# A helical minibinder against a Rieske domain

## The starting design and how it sat

We began with a 94-residue minibinder, two of whose helices lay against strands and loops of a Rieske domain-containing protein from Sulfolobaceae.

Target sequence: MRTCLNLTEIPEGDPVKVHAGDQLVVLVRIGRKVWAISPYCPHKGADIWKGDVINEKIRCYLHGYIYDLNTGRPVFVPYPEKYGKWRETGNLVEFPVSEEGEQVCVTISGPSQ

Starting binder: GVEELYQYKDPQAQKLIRIYNQLQQIARGIRQGGDPEILKQQLSWALELNDATMRRVADRIEDEGVSSEERRAAYARVIAENRIIIFALLALLN

Predicted complex (target, then binder):
Amino acid sequence: MRTCLNLTEIPEGDPVKVHAGDQLVVLVRIGRKVWAISPYCPHKGADIWKGDVINEKIRCYLHGYIYDLNTGRPVFVPYPEKYGKWRETGNLVEFPVSEEGEQVCVTISGPSQ
Amino acid sequence: GVEELYQYKDPQAQKLIRIYNQLQQIARGIRQGGDPEILKQQLSWALELNDATMRRVADRIEDEGVSSEERRAAYARVIAENRIIIFALLALLN
Repeated sequence: MRTCLNLTEIPEGDPVKVHAGDQLVVLVRIGRKVWAISPYCPHKGADIWKGDVINEKIRCYLHGYIYDLNTGRPVFVPYPEKYGKWRETGNLVEFPVSEEGEQVCVTISGPSQ
Repeated sequence: GVEELYQYKDPQAQKLIRIYNQLQQIARGIRQGGDPEILKQQLSWALELNDATMRRVADRIEDEGVSSEERRAAYARVIAENRIIIFALLALLN
């Protein structure tokens, strides 16, 4: 599934939720740079578009985990190690983004169709 | 106060409300003996976000039934209030 948007439809620095077919994706734009990520925080599945973005990092609103948009990896975990298994997180799930003139296009691999 | 923003549904108003609520959670963390380095990092993020929101408010206010001047003033008051809270909490941690 491939979905294209004009850059101007993506607010500067504010995550937005968009449809790519029957799936949801979250877009973040800083200048002309765009990331496309799964809508769910890797920690406990909170709505990542409710978070905030500073310096190419996104913070989940629920538990405050911060992830690097360029690598998807967590860069700040606001709970000490005594929280054990509950504290664990995966990485952001990121989708390919291509720049095509004034548009950006996101490709989400779906079932073989 | 932050209540002035409850009538507004735009992303900047919602962000300022969330910053305020996060600051209340951080204040509770201080009273409960939370890790000062974690709390300082959370305050640093809140400060950068609050200041970034100030710049966006200056650039992007569009009236939704309230004059842009009145709305701008309400946002500025909450931004300033959040900033005062942030530095007060940083002082408690230092």

Binder helix 3 ran from the target's Phe76 and Pro78, across the strands bearing Asp52, Ile54 and Arg59, to the loop holding Asp14. Helix 2 added polar contacts alongside. All structures and binding effects here were computed rather than measured, and may be mistaken.

Each candidate was compared with the parent sequence, the best design up to that point. Changes always refer to the binder.

## Across the target's strands

We started with W45K. Trp45, on helix 3, hydrogen-bonded to the target's Asp52 and packed against Asp52, Val53, Ile54, Lys57, Arg59 and Ile66. Introducing W45K sharply decreased predicted affinity. No reliable pose emerged. Lysine presumably could not cover the same surface, and would bring positive charge near the target's Lys57 and Arg59.

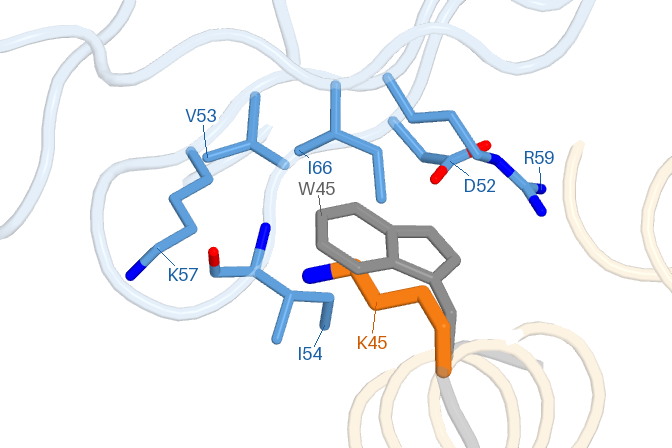
W45K laid onto the parent's pose near the target's Asp52, Ile54 and Arg59, with the old side chain gray, the new one orange and target residues blue. The close-ups each come from a single predicted structure, whose polar contacts are dashed; a bond that most other predictions lack is treated as absent in the text.

Next came Q22E+E69A. Gln22, on helix 2, hydrogen-bonded to the target's Arg59, while Glu69, on helix 4, made no lasting contact. With this pair, the binder was predicted to bind more readily, and it became the parent sequence. Glu22 formed a salt bridge with Arg59, and Ala69 stayed off the interface. The charge pairing was the likelier cause, though this candidate could not separate the changes.

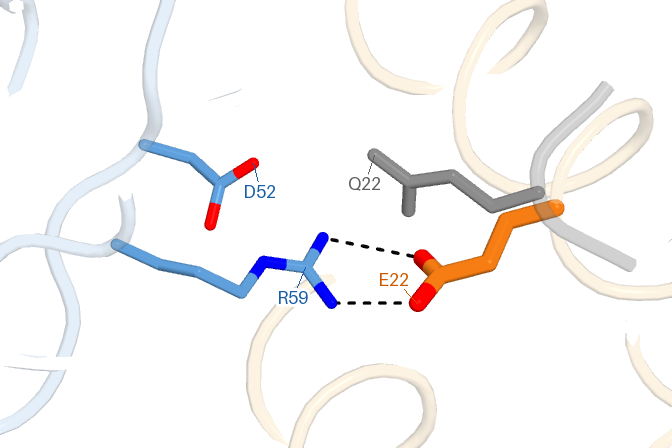
Q22E beside the target's Asp52 and Arg59.

L49D replaced a helix 3 leucine that packed against the target's Asp52 and Ile54. The L49D variant was expected to bind far less strongly. Its placement was uncertain. A carboxylate would plausibly repel Asp52 and offer Ile54 little nonpolar surface.

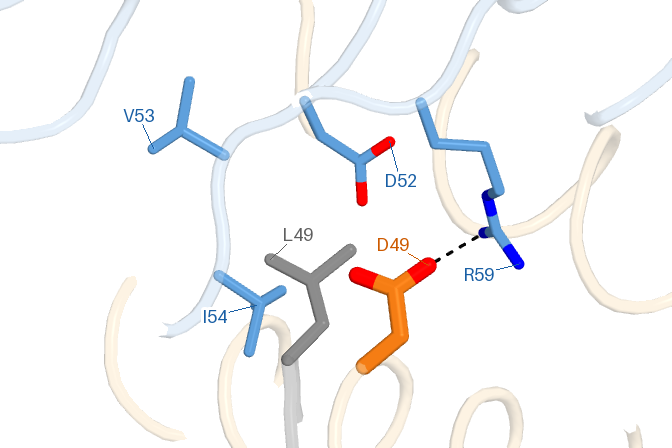
L49D with the target's Asp52, Val53, Ile54 and Arg59.

## Helix 2 and the target's aspartates

In R18E+W45F, the changes fell on Arg18, which grazed the target's Lys50, Gly51 and Asp52, and on Trp45, which spanned the strands. The computed effect on binding was strongly negative. Glu18 sat near the like-charged Asp52, Phe45 packed only against the target's Ile66, and the binder's Lys15 switched its salt bridge from Asp14 to Asp52. Repulsion, lost packing or both could have been responsible.

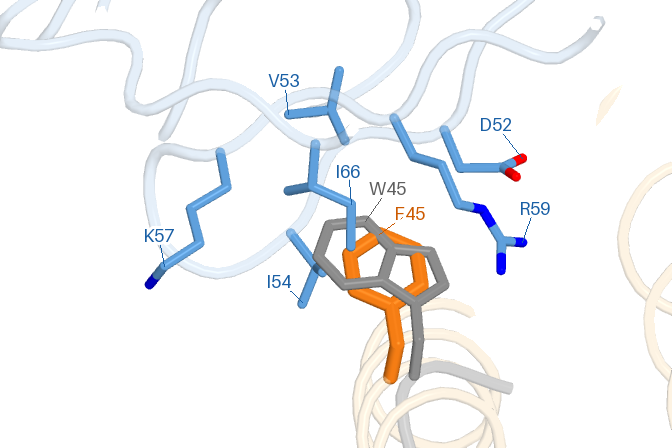
W45F with the target's Asp52, Ile54, Arg59 and Ile66.

K15E reversed the charge of Lys15, which formed a salt bridge with the target's Asp14. Due to K15E, the modelled interaction was severely undermined. The binder had no dependable pose, probably because an attraction had become a repulsion.

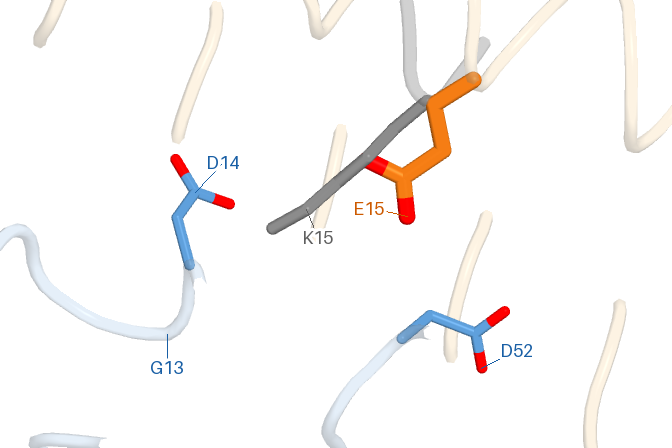
K15E near the target's Gly13, Asp14 and Asp52.

## Along helix 3

We then came to Y6E+E48A. Tyr6, on helix 1, had no regular target contact; Glu48, on helix 3, packed against the target's Ile54 and hydrogen-bonded to Asn55. Introducing both changes increased predicted affinity, making this the parent sequence. Glu6 remained off the interface, and Ala48 kept the Ile54 packing. The Asn55 bond disappeared, as did one between the binder's Gln12 and the target's Asp14. Removing a charge beside nonpolar Ile54 may have helped, but neither change was tested alone.

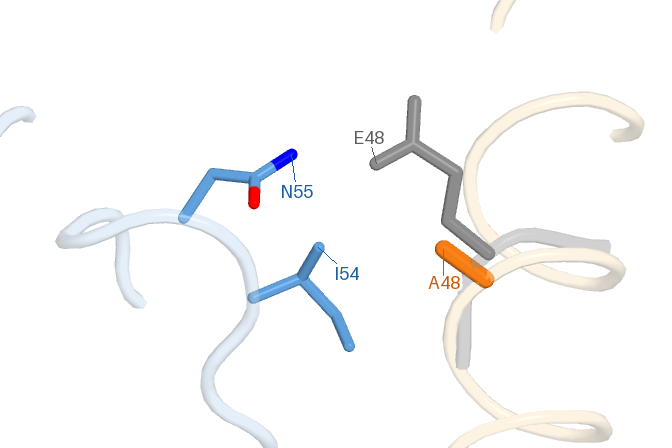
E48A beside the target's Ile54 and Asn55.

I38V+R60K altered opposite ends of helix 3. Ile38 packed against the target's Phe76 and Pro78, and Arg60 by then had no stable partner. The binder was predicted to bind about as before, and the parent stayed. Val38 kept the same partners and Lys60 found none, although the binder's Gln42 lost contact with Phe76. These peripheral sites seemed to tolerate conservative substitutions.

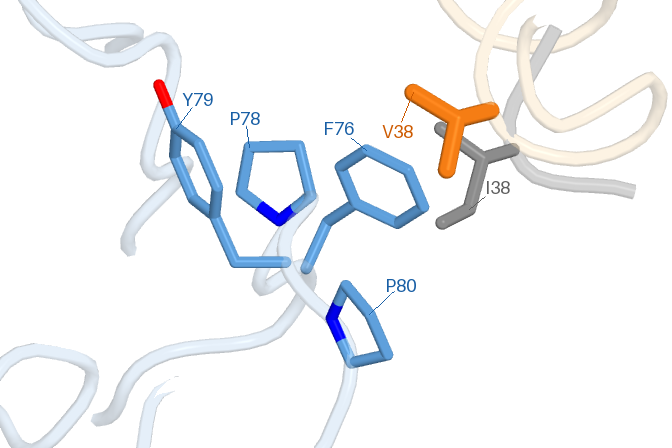
I38V against the target's Phe76, Pro78, Tyr79 and Pro80.

W45F then appeared alone, replacing the tryptophan that lay across the target's strands and hydrogen-bonded to Asp52. This variant was expected to bind much less strongly. Phe45 still packed against Asp52, Ile54, Arg59 and Ile66, but lost Val53, Lys57 and the hydrogen bond, while the binder's Arg18 gained a salt bridge with Asp52. An aromatic ring was apparently not enough: phenylalanine is smaller and lacks the indole NH.

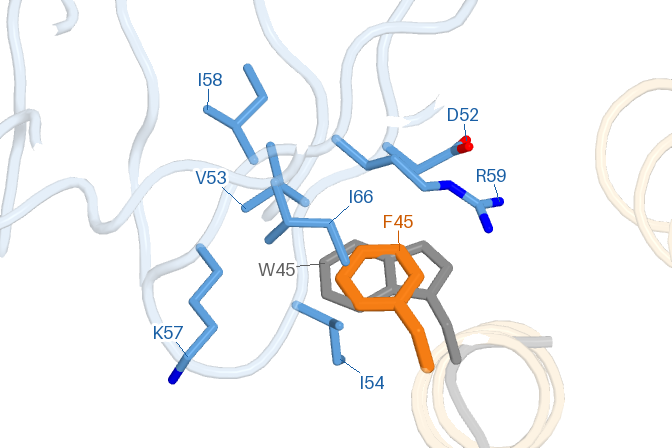
W45F among the target's Asp52, Val53, Ile54, Lys57, Arg59 and Ile66.

W45F+R56Q combined that replacement of the strand-spanning tryptophan with a change at Arg56, which was salt-bridged to the target's Asp14. The predicted effect on binding was heavily negative. Phe45 packed against only Ile54, Arg59 and Ile66, and Gln56 merely brushed the target's Glu12 and Asp14. The binder's Arg18 again paired with Asp52, and Ala48 left Ile54. Since W45F alone was so costly, the share of R56Q remained unclear.

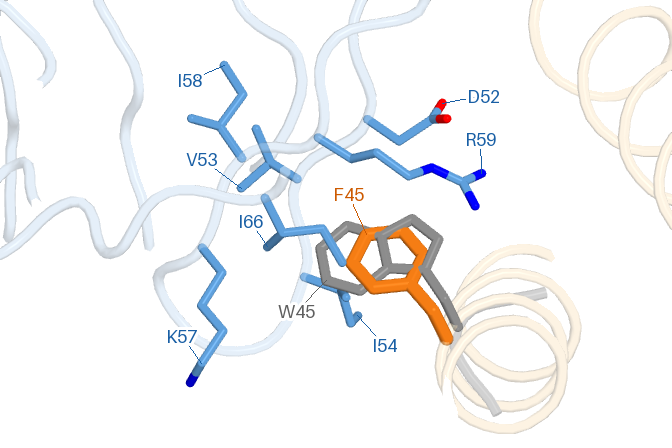
W45F near the target's Ile54, Arg59 and Ile66.

L49F enlarged the leucine resting on the target's Asp52 and Ile54. Due to L49F, the computed interaction was badly undermined. Phe49 reached Val53 and Arg59 as well, and the binder's Lys15, Ile38 and Gln42 gained packing contacts. But Trp45 lost its hold on Asp52 and Val53, including the hydrogen bond. The bulkier ring seemed to crowd its neighbour out of position.

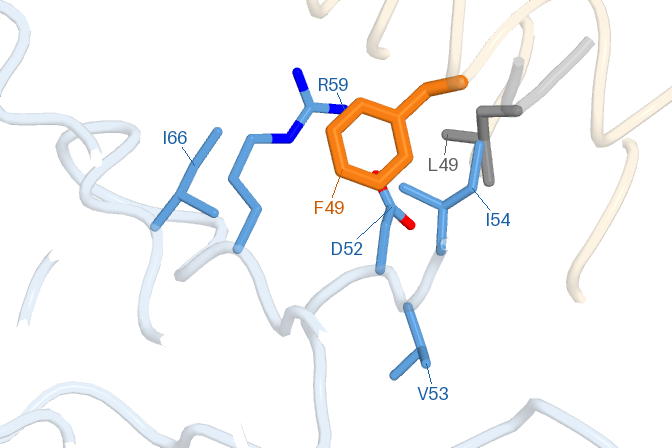
L49F with the target's Asp52, Val53, Ile54, Arg59 and Ile66.

## Around the target's Ile54

E22Q+A48E restored two starting residues, replacing Glu22, salt-bridged to the target's Arg59, and Ala48, packed against Ile54. Introducing the pair decreased predicted affinity. Gln22 hydrogen-bonded to the target's Asp52 instead, and Glu48 regained Asn55 while still touching Ile54. The binder's Arg18 paired with Asp52, and Trp45 lost its hydrogen bond there. Either reversal might have contributed.

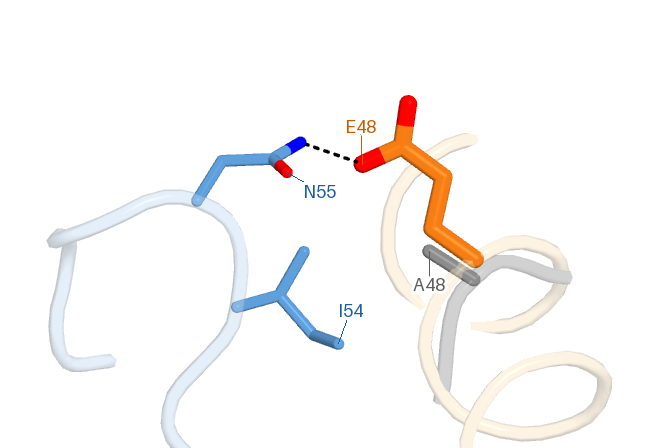
A48E beside the target's Ile54 and Asn55.

A48F put a large ring in place of the alanine touching the target's Ile54. The binder was now predicted to bind far less readily. No trustworthy pose was found. Both alanine and flexible glutamate had fitted here, so the rigid ring may have lacked room.

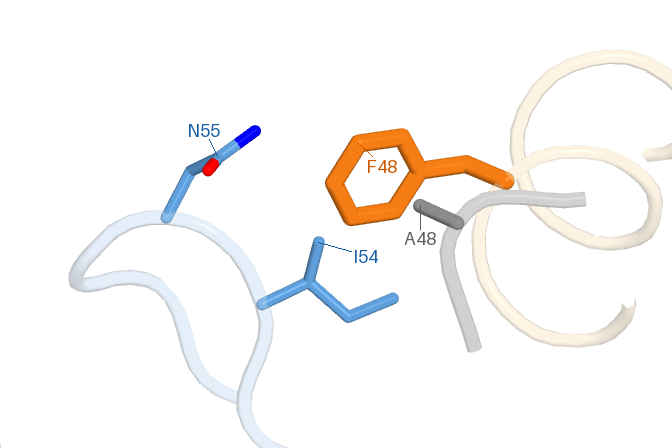
A48F near the target's Ile54 and Asn55.

A52Q lengthened the binder's Ala52, a helix 3 residue that only skimmed the target's Ile54. The A52Q variant was expected to bind more strongly, and became the parent sequence. Gln52 packed against Ile54 and hydrogen-bonded to the backbone of the target's Val53. Glutamine likely had both the reach to close the gap and an amide suited to a strand's exposed backbone.

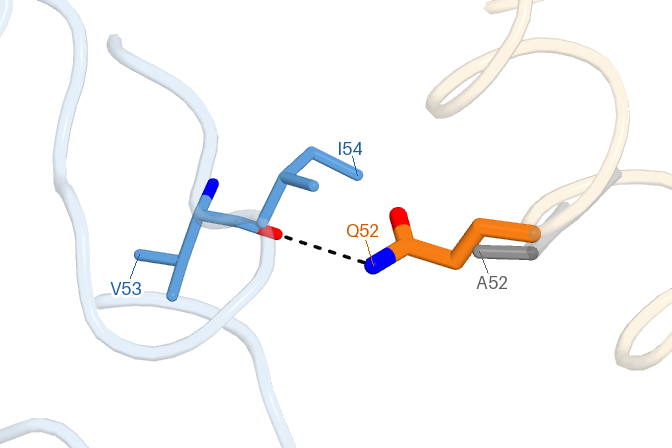
A52Q against the target's Val53 and Ile54.

## The flanks and centre of the interface

Q41A+R56Y changed Gln41, which packed against the target's Phe76, and Arg56, the salt-bridge partner of its Asp14. The modelled effect on binding was negative. Ala41 still touched Phe76, but Tyr56 made no persistent contact. Losing the charge pair was a plausible cause, though the shorter side chain at 41 could also have mattered.

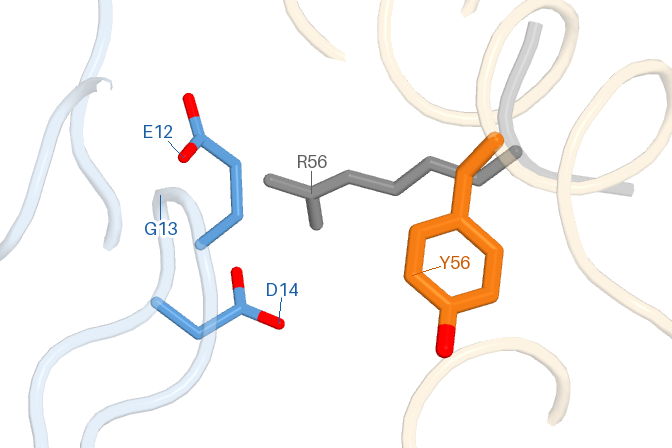
R56Y near the target's Glu12, Gly13 and Asp14.

E22Q, on its own, neutralised the glutamate paired with the target's Arg59. Due to E22Q, the predicted interaction was undermined. Gln22 made only glancing contact with the target's Asp52 and Arg59, and Trp45 again lost its hydrogen bond. This isolated a benefit of Glu22, whose salt bridge may also have steadied the tryptophan's site.

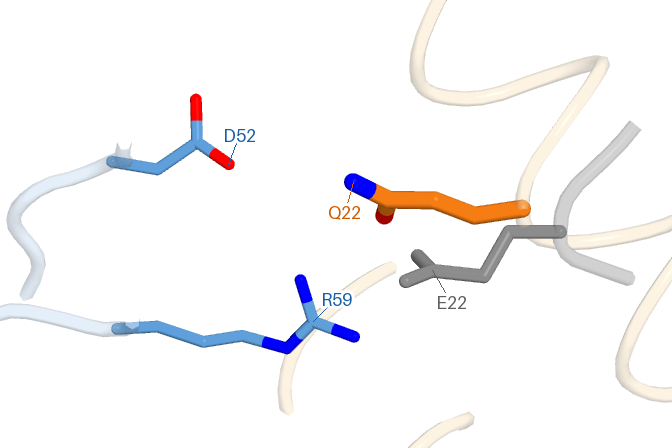
E22Q with the target's Asp52 and Arg59.

W45Q exchanged the tryptophan, with its broad packing and its bond to the target's Asp52, for an amide. Introducing W45Q greatly decreased computed affinity. Gln45 hydrogen-bonded to Arg59 and packed against Ile66 and Phe76, while the binder's Ala48 and Gln52 lost their packing on Ile54. Like lysine and phenylalanine, glutamine apparently could not reproduce the indole's fit.

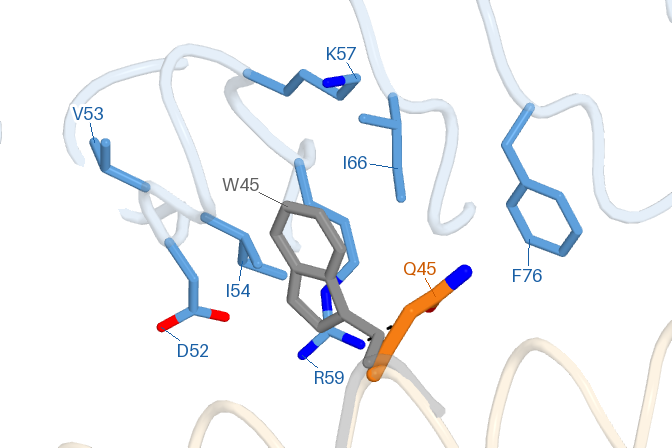
W45Q among the target's Asp52, Ile54, Arg59, Ile66 and Phe76.

R18L+L49Q replaced Arg18, by then close to the target's like-charged Arg59, and Leu49, packed against Asp52 and Ile54. With these changes, the binder was predicted to bind much less readily. Leu18 had no consistent contact, while Gln49 hydrogen-bonded to Asp52 and still packed against Ile54. The contacts did not explain so large a loss, though a polar group may have suited position 49 poorly.

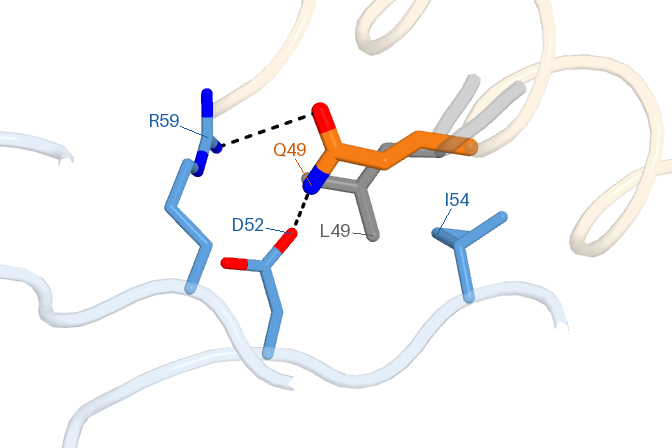
L49Q beside the target's Asp52, Ile54 and Arg59.

## The resulting design

The best design carried Y6E+Q22E+E48A+A52Q+E69A. It was predicted to bind far better than the starting design, with a confidently modelled interface.

Final binder: GVEELEQYKDPQAQKLIRIYNELQQIARGIRQGGDPEILKQQLSWALALNDQTMRRVADRIEDEGVSSAERRAAYARVIAENRIIIFALLALLN

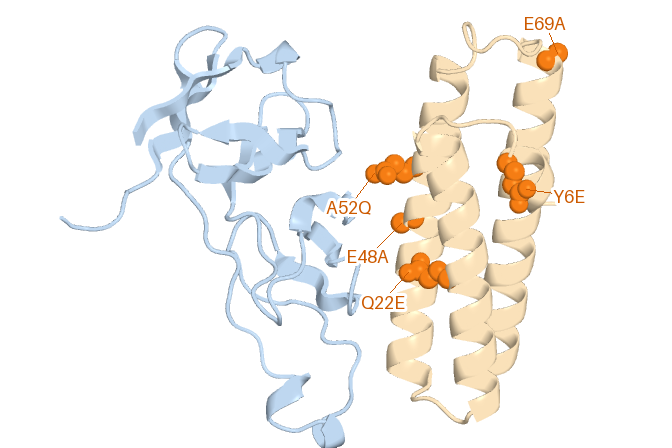
The final complex, with the target pale blue, the binder pale orange and side chains that differ from the start as orange spheres.

## What this target wants

The predictions favored a core of binder Trp45 and Leu49: an indole covering the strands and hydrogen-bonding to the target's Asp52, with a medium-sized aliphatic side chain beside it. Around the target's Ile54, they favored glutamine at binder position 52, reaching the Val53 backbone, and, less certainly, alanine at 48.

On the flanks they favored complementary charges: Glu22 facing the target's Arg59, and Lys15 facing its Asp14, probably supported by Arg56. The binder's Ile38, Gln41 and Gln42 covered the loop from Phe76 to Tyr79, where valine at 38 appeared acceptable. Positions 6, 18 and 69 never changed alone, so their preferences remained open.

The predictions argued against replacing Trp45, placing bulky rings at 48 or 49, or putting acidic side chains at 15 or 49, near the target's aspartates. Extra contacts were not favored when they came at the expense of the tryptophan's fit.